Editing a minibinder against a bacterial TfoX N-terminal domain

The binder covers a surface of a bacterial TfoX N-terminal domain-containing protein made mostly of strands and their connecting loops, with a helix at one edge. Methionines, aromatic rings and charged side chains all lie within it.

Target sequence: MAYDEKIAQRIRNQIKNLDDVREKKMFGGLAFMVNGKMSFAVGSDDVMFRIDPKIHEQEVKKAGCSTTTMGGKSYKGYIDVEKESLQKESELKYWIGLALDFNEQIMITDYKKTD

Starting binder, a helical minibinder of 65 residues: LREQARAILARGDEPLSEAETNGAQRVAERLAAAPDQSPDTQNLFFQLLFGVRMAREGVRRRKAQ

Predicted complex (target, then binder):
């Protein structure tokens, strides 16, 4: 199995009260789409979280965190967190919270002015 | 550009091959640089970034042997 099912289940448990969550198996991992927007993706050894790029550099300094890179480029706002750093429920909740906060900001930035 | 990304994503849930990874990376880089950063564009980028990462983590493990 290419993604860690135990972490995936822990994520499901923590977000079970959200109304619009979809899971998508992709590339051997499992991605979570919240309110139509991709927020986190579970791999075999870590979870990629999409967070506010403005806080990226402070958050990446935390244990077990690294910037997601592709082709030698770093993509701020996309942080890989090792599963060893997500073993406590409070740790997992922290990262899920950052990702969900940013998920809501994307929608707010585009639609808040119509309120 | 989005259609190219969707075609890559439609292939099922297996890890990308080496050739597919290079193509996915090029499309993802174009998505990141696109002037249109709508939620749809950002979703496609997220998925391709993750796919490239997953494929290259496997390659890195083989090289470490």
């Amino acid at each position: 199995m290419a993604y860690d099912e135990k972490i995936a289940q822990r994520i499901r448990n923590q977000i079970k009260n959200l109304d619009d969550v979809r899971e998508k198996k992709m590339f051997g991992g499992l991605a979570f789409m919240v309110n139509g927007k991709m927020s986190f993706a579970v791999g075999s050894d870590d979870v990629m979280f999409r967070i506010d790029p403005k806080i990226h550099e402070q958050e990446v300094k935390k244990a077990g965190c690294s910037t997601t890179t592709m082709g030698g480029k770093s993509y701020k706002g996309y942080i890989d967190v090792e599963k060893e750093s997500l073993q406590k429920e409070s740790e997992l909740k922290y990262w899920i919270g950052l990702a969900l906060d940013f998920n809501e900001q994307i929608m707010i930035t585009d639609y808040k002015k119509t309120d | 550009l989005r259609e190219q990304a969707r075609a890559i994503l439609a292939r099922g849930d297996e890890p990308l091959s080496e050739a597919e990874t290079n193509g996915a990376q090029r499309v993802a880089e174009r998505l990141a640089a696109a002037p249109d950063q709508s939620p749809d564009t950002q979703n496609l980028f997220f998925q391709l970034l993750f796919g490239v990462r997953m494929a290259r983590e496997g390659v890195r493990r083989r090289k470490a042997q």

Every structure and binding outcome here comes from prediction, not measurement. Each design edits the baseline, meaning the best binder so far.

1. G51Y honestly looks like a wash in the prediction. The glycine, in binder helix 3, only grazes target F27, while the tyrosine lies against target M26 and F27. Binder L9 loses its contact with F27, however, so gains and losses may cancel. We keep the glycine.

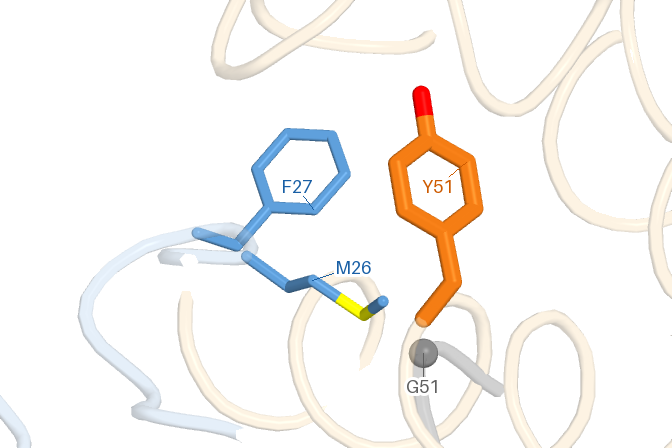
G51Y, with the old residue in gray, the new side chain in orange and target M26 and F27 in blue. Dashes in these pictures mark polar contacts in a single prediction; a bond that most other predictions lack is treated as absent in the text.

2. With N43D, binding is expected to rise sharply over the baseline. The helix 3 asparagine hydrogen-bonds to the backbone of target G36 and M38. Aspartate keeps the M38 bond and stays against target K37, which now forms a salt bridge with binder D40. Negative charge beside that lysine is a plausible source of the gain. N43D carries forward.

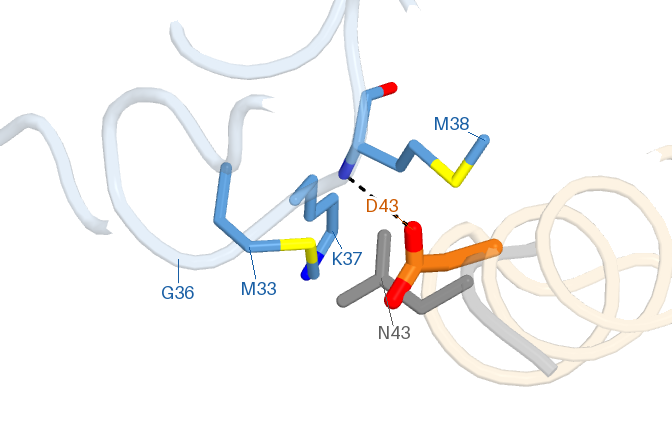
N43D with target M33, G36, K37 and M38.

3. For G12F, predicted affinity is far lower than the baseline's. This binder loop residue keeps its main-chain hydrogen bond to target F27, but binder Q47 loses its hydrogen bond to target K24, and binder A55 leaves F27. Accommodating the ring may disturb the neighboring interface.

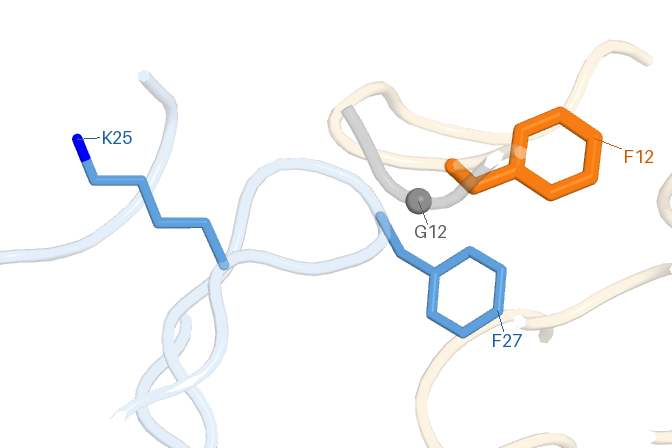
G12F with target K25 and F27.

4. Between the baseline and the Q25N, D40Y, Q42E design, the better predicted binder is the baseline, by far. In helix 2, N25 still touches target M70. In helix 3, Y40 gives up the salt bridge to target K37, and E42 loses the glutamine's hydrogen bond to target R50 despite its complementary charge. These polar losses may matter, but the edits cannot be separated.

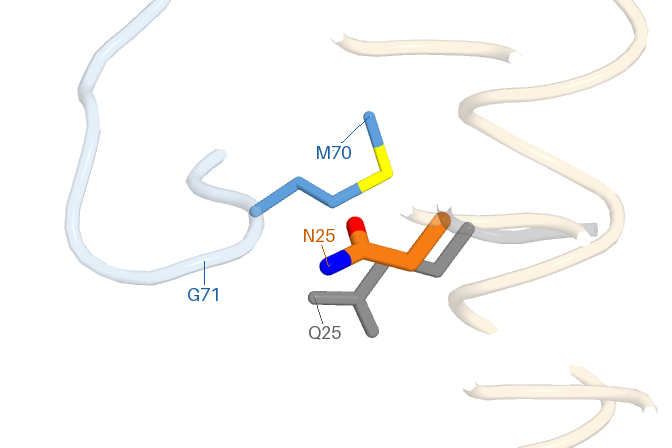
Q25N with target M70 and G71.

5. Together, R11E, G12K and L49K look like a large step backward in the model. Binder position 11 loses a marginal contact with target F27, and position 12 loses its backbone bond there. L49, in helix 3, sits among target M48, T68, M70 and Y78; lysine bonds to the T68 backbone but abandons the methionines. Charge probably suits this greasy patch poorly, though the other edits may contribute.

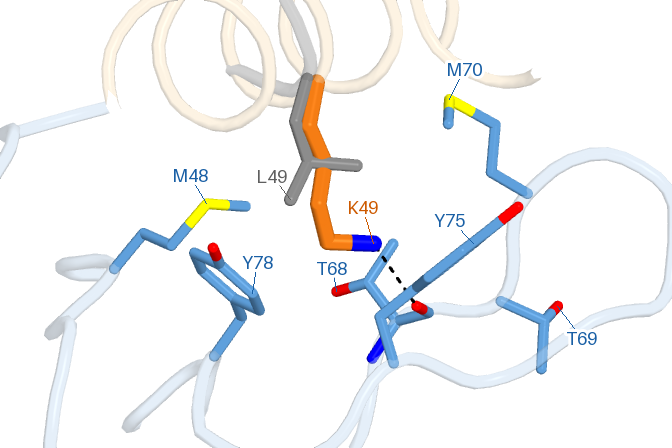
L49K with target M48, T68, M70 and Y78.

6. Once G12A is made, binding is expected to increase. The loop keeps its backbone bond to target F27, and the new methyl rests against target M26 and F27, with no contacts changing elsewhere. It seems to fill a space that suits a methyl better than a phenyl ring. G12A joins N43D in the baseline.

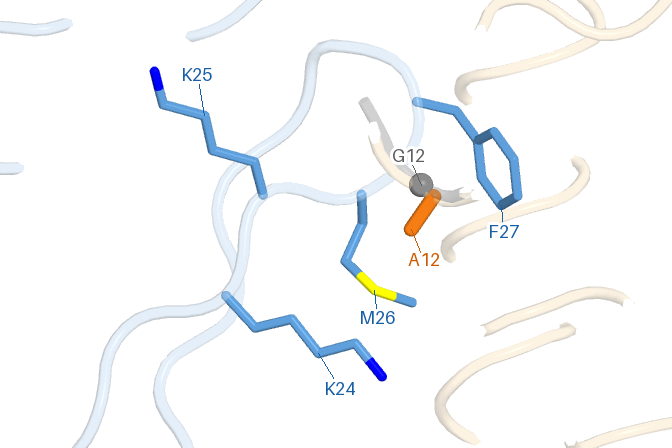
G12A with target K24, K25, M26 and F27.

7. D13G has a computed affinity similar to the baseline's. The loop aspartate only brushes target K25, and glycine makes no lasting contact, so there is apparently little to lose. D13 stays.

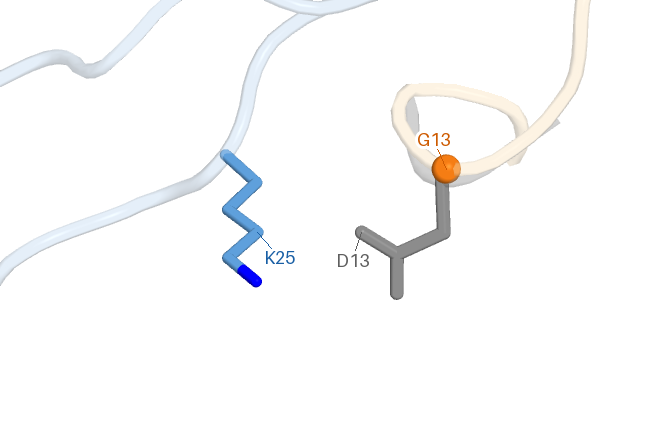
D13G with target K25.

8. Of the baseline and F45E, the baseline is predicted to bind much better. The helix 3 phenylalanine lies against target Y75 and Y78. Glutamate retains only Y75, and binder L49 slips off target M48. The tyrosines seem to favor a broad nonpolar partner over a carboxylate, which is costly to remove from water.

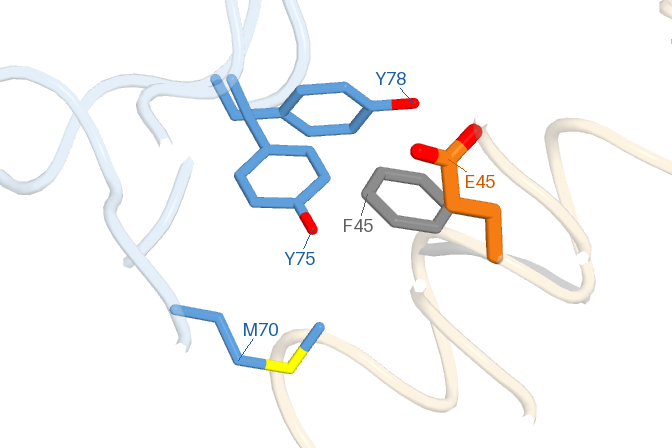
F45E with target M70, Y75 and Y78.

9. A28T, L49Y and E57H together look like a major predicted setback. Binder T28 still meets target M70, and position 57 remains peripheral. Y49 keeps the leucine's partners and adds a hydrogen bond to the target T68 backbone, but binder M54 loses target F27 and G29. Extra bulk may shift helix 3, although no single edit can be blamed.

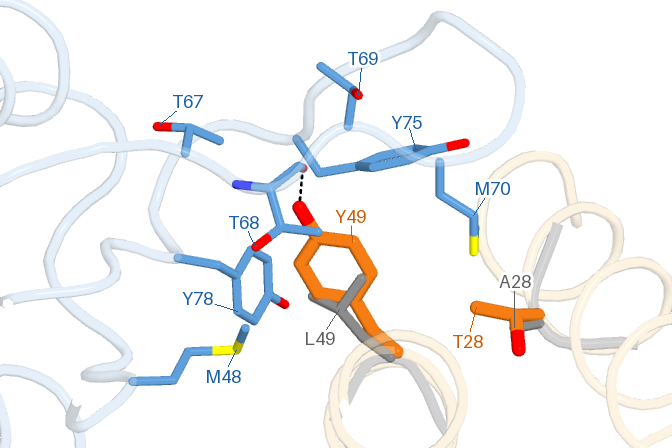
L49Y and A28T with target M48, T68, M70, Y75 and Y78.

10. With A7R, T21V and P39N, binding is expected to improve on the baseline. Positions 7 and 21, in helices 1 and 2, have no persistent target contact before or after. Early in helix 3, N39 keeps the proline's contacts with target I106 and D110, reaches target K37 and hydrogen-bonds to D110. That bond is an attractive explanation, but effects of the other edits on the binder's fold remain possible. All three carry forward.

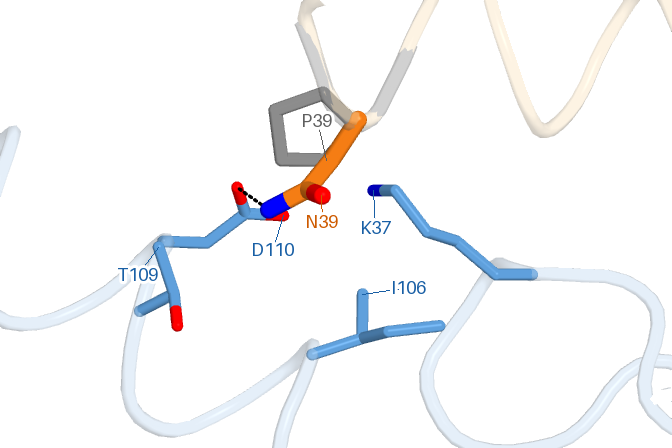
P39N with target K37, I106, T109 and D110.

11. For A12S, D43N and G51M combined, modelled affinity is far lower. S12 loses the backbone bond to target F27, while M51 gains contact with that ring. N43 still bonds to the target M38 backbone, but the salt bridge from binder D40 to target K37 disappears. Replacing both A12 and D43, each an earlier gain, probably accounts for much of the drop.

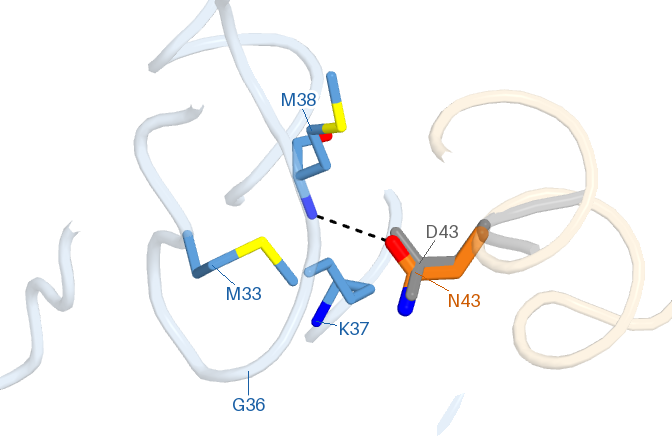
D43N with target M33, G36, K37 and M38.

12. Between F50V and the baseline, the prediction strongly prefers the baseline. From the middle of helix 3, F50 reaches target M26, G29, M38, A41, V42, G43 and M48. Valine keeps the methionines and A41 but falls short of the rest, presumably leaving this hydrophobic pocket underfilled.

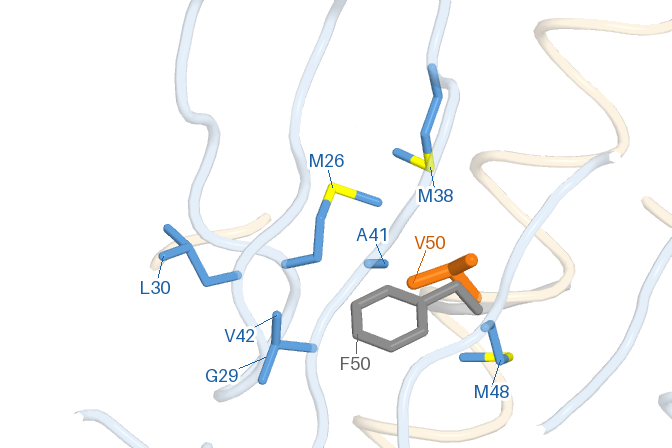
F50V with target M26, G29, M38, A41, V42 and M48.

13. L9A, L49F and F50L frankly look like a big step backward in the model. Position 9, in helix 1, is marginal either way, and F49 adds target Y75 to the leucine's contacts. L50, however, retains only target M38 and A41. This fits the valine result, although the position 50 edit is not isolated here.

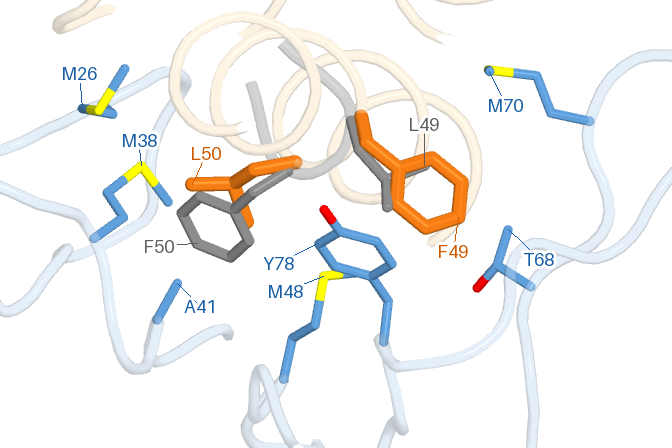
F50L and L49F with target M26, M38, A41, M48, T68, M70 and Y78.

14. After R11K, binding is expected to stay level. Either side chain carries a positive charge at the end of helix 1 and only skims target F27, so the interface is essentially unchanged. R11 stays.

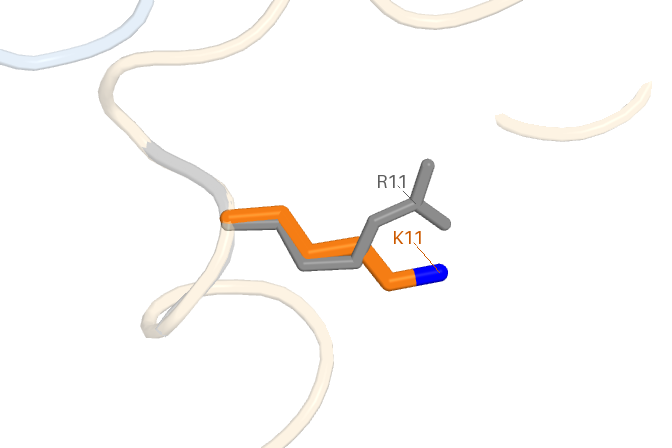
R11K, with no target residue near enough to draw.

15. For D40H, predicted affinity is about that of the baseline. Histidine gives up the salt bridge to target K37 but also removes a negative charge close to target D110. The lost attraction and relieved repulsion may offset each other. We keep D40, though its salt bridge appears dispensable.

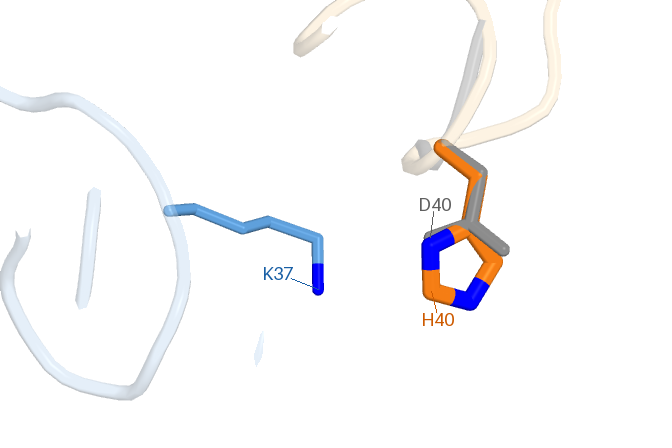
D40H with target K37.

16. Of G23R and the baseline, neither is predicted to bind better. This helix 2 position does not engage the target as glycine or arginine, which probably explains the indifference. The baseline stands.

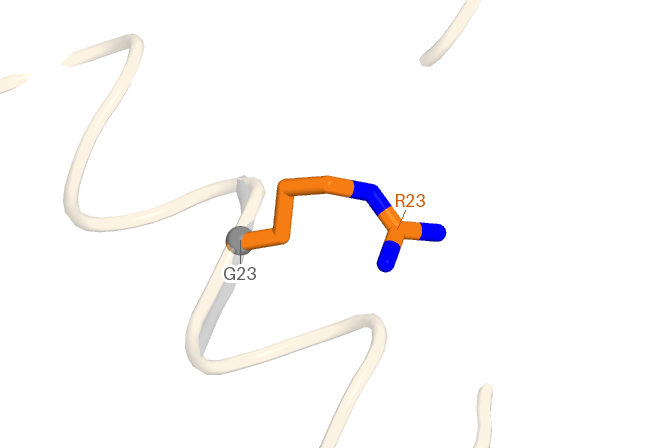
G23R, with no target residue within drawing distance.

17. E29R, L49F and F50H together look like a steep loss in predicted binding. Position 29, in helix 2, stays at the fringe, and F49 trades target M48 for T69 and Y75. H50 loses target G29, V42, G43 and M48. A smaller, more polar ring probably suits that pocket poorly, though the accompanying edits may share the blame.

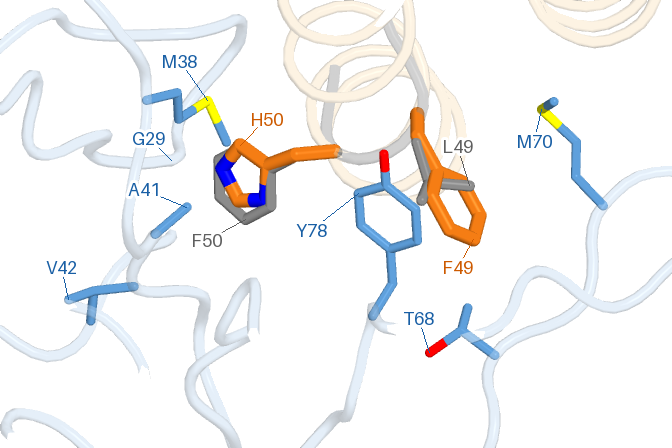
F50H and L49F with target G29, M38, A41, V42, T68, M70 and Y78.

18. With F45W, M54V and A55W, all in helix 3, binding is expected to fall sharply. W45 still meets target Y75 and Y78, but binder L49 loses Y78. V54 exchanges target G43 for A2 and G28, and W55 hardly reaches target F27, where alanine sat snugly. The tryptophans may be too bulky, but the contacts single out no cause.

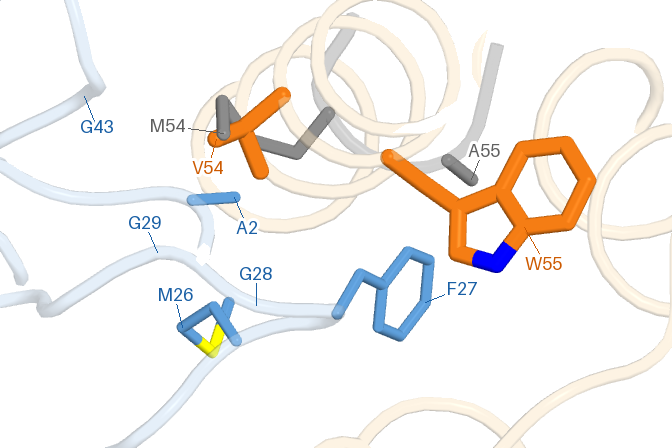
M54V and A55W with target A2, M26, F27, G28, G29 and G43.

19. For F46E, computed affinity is far below the baseline's. The helix 3 ring lies across target M38, S39, M48, R50 and Y78. Glutamate makes a salt bridge to R50 and a hydrogen bond to Y78, but leaves S39 and the methionines. The new polar bonds apparently cannot repay the lost hydrophobic burial.

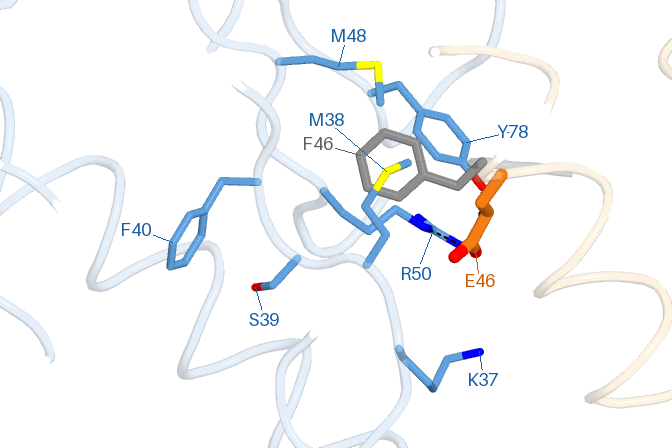
F46E with target M38, S39, M48, R50 and Y78.

The best overall is design 10, which carries A7R, G12A, T21V, P39N and N43D. It is predicted to bind far better than the starting binder, and its interface is modelled with confidence.

Final sequence: LREQARRILARADEPLSEAEVNGAQRVAERLAAAPDQSNDTQDLFFQLLFGVRMAREGVRRRKAQ

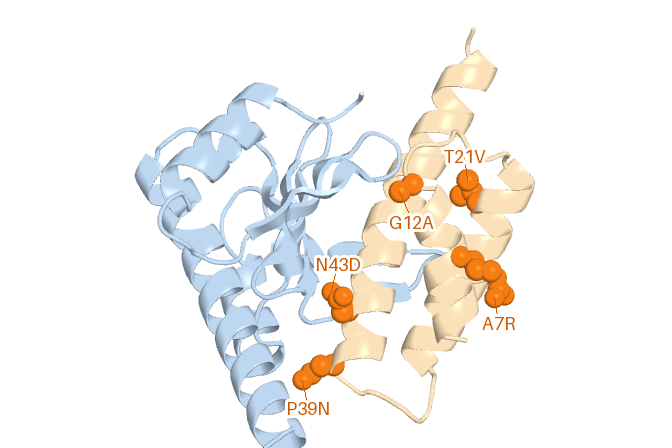
The final complex, with the target pale blue, the binder pale orange and side chains that differ from the start as orange spheres.

The predictions favor a binder whose helix 3 presents a closely fitted hydrophobic face: F45 against target Y75 and Y78, F46 across target M38 and M48, and F50 in the pocket around target A41. L49 completes that face against target M48 and M70; its replacements all fare badly, though only ever tested alongside other edits. Around this core, the predictions favor aspartate at 43 beside target K37, alanine at 12 against target F27, and possibly asparagine at 39 bonding to target D110. Binder Q42, Q47 and R53 supply further polar links, to target R50, K24 and the D46/D80 pair respectively, though none is tested alone.

The predictions argue against glutamate at 45 or 46, even when it gains a salt bridge, against a smaller side chain at 50, and against a bulky ring at 12. Binder positions 11, 13, 23, 40 and 51 tolerate the single edits tried, with no predicted gain.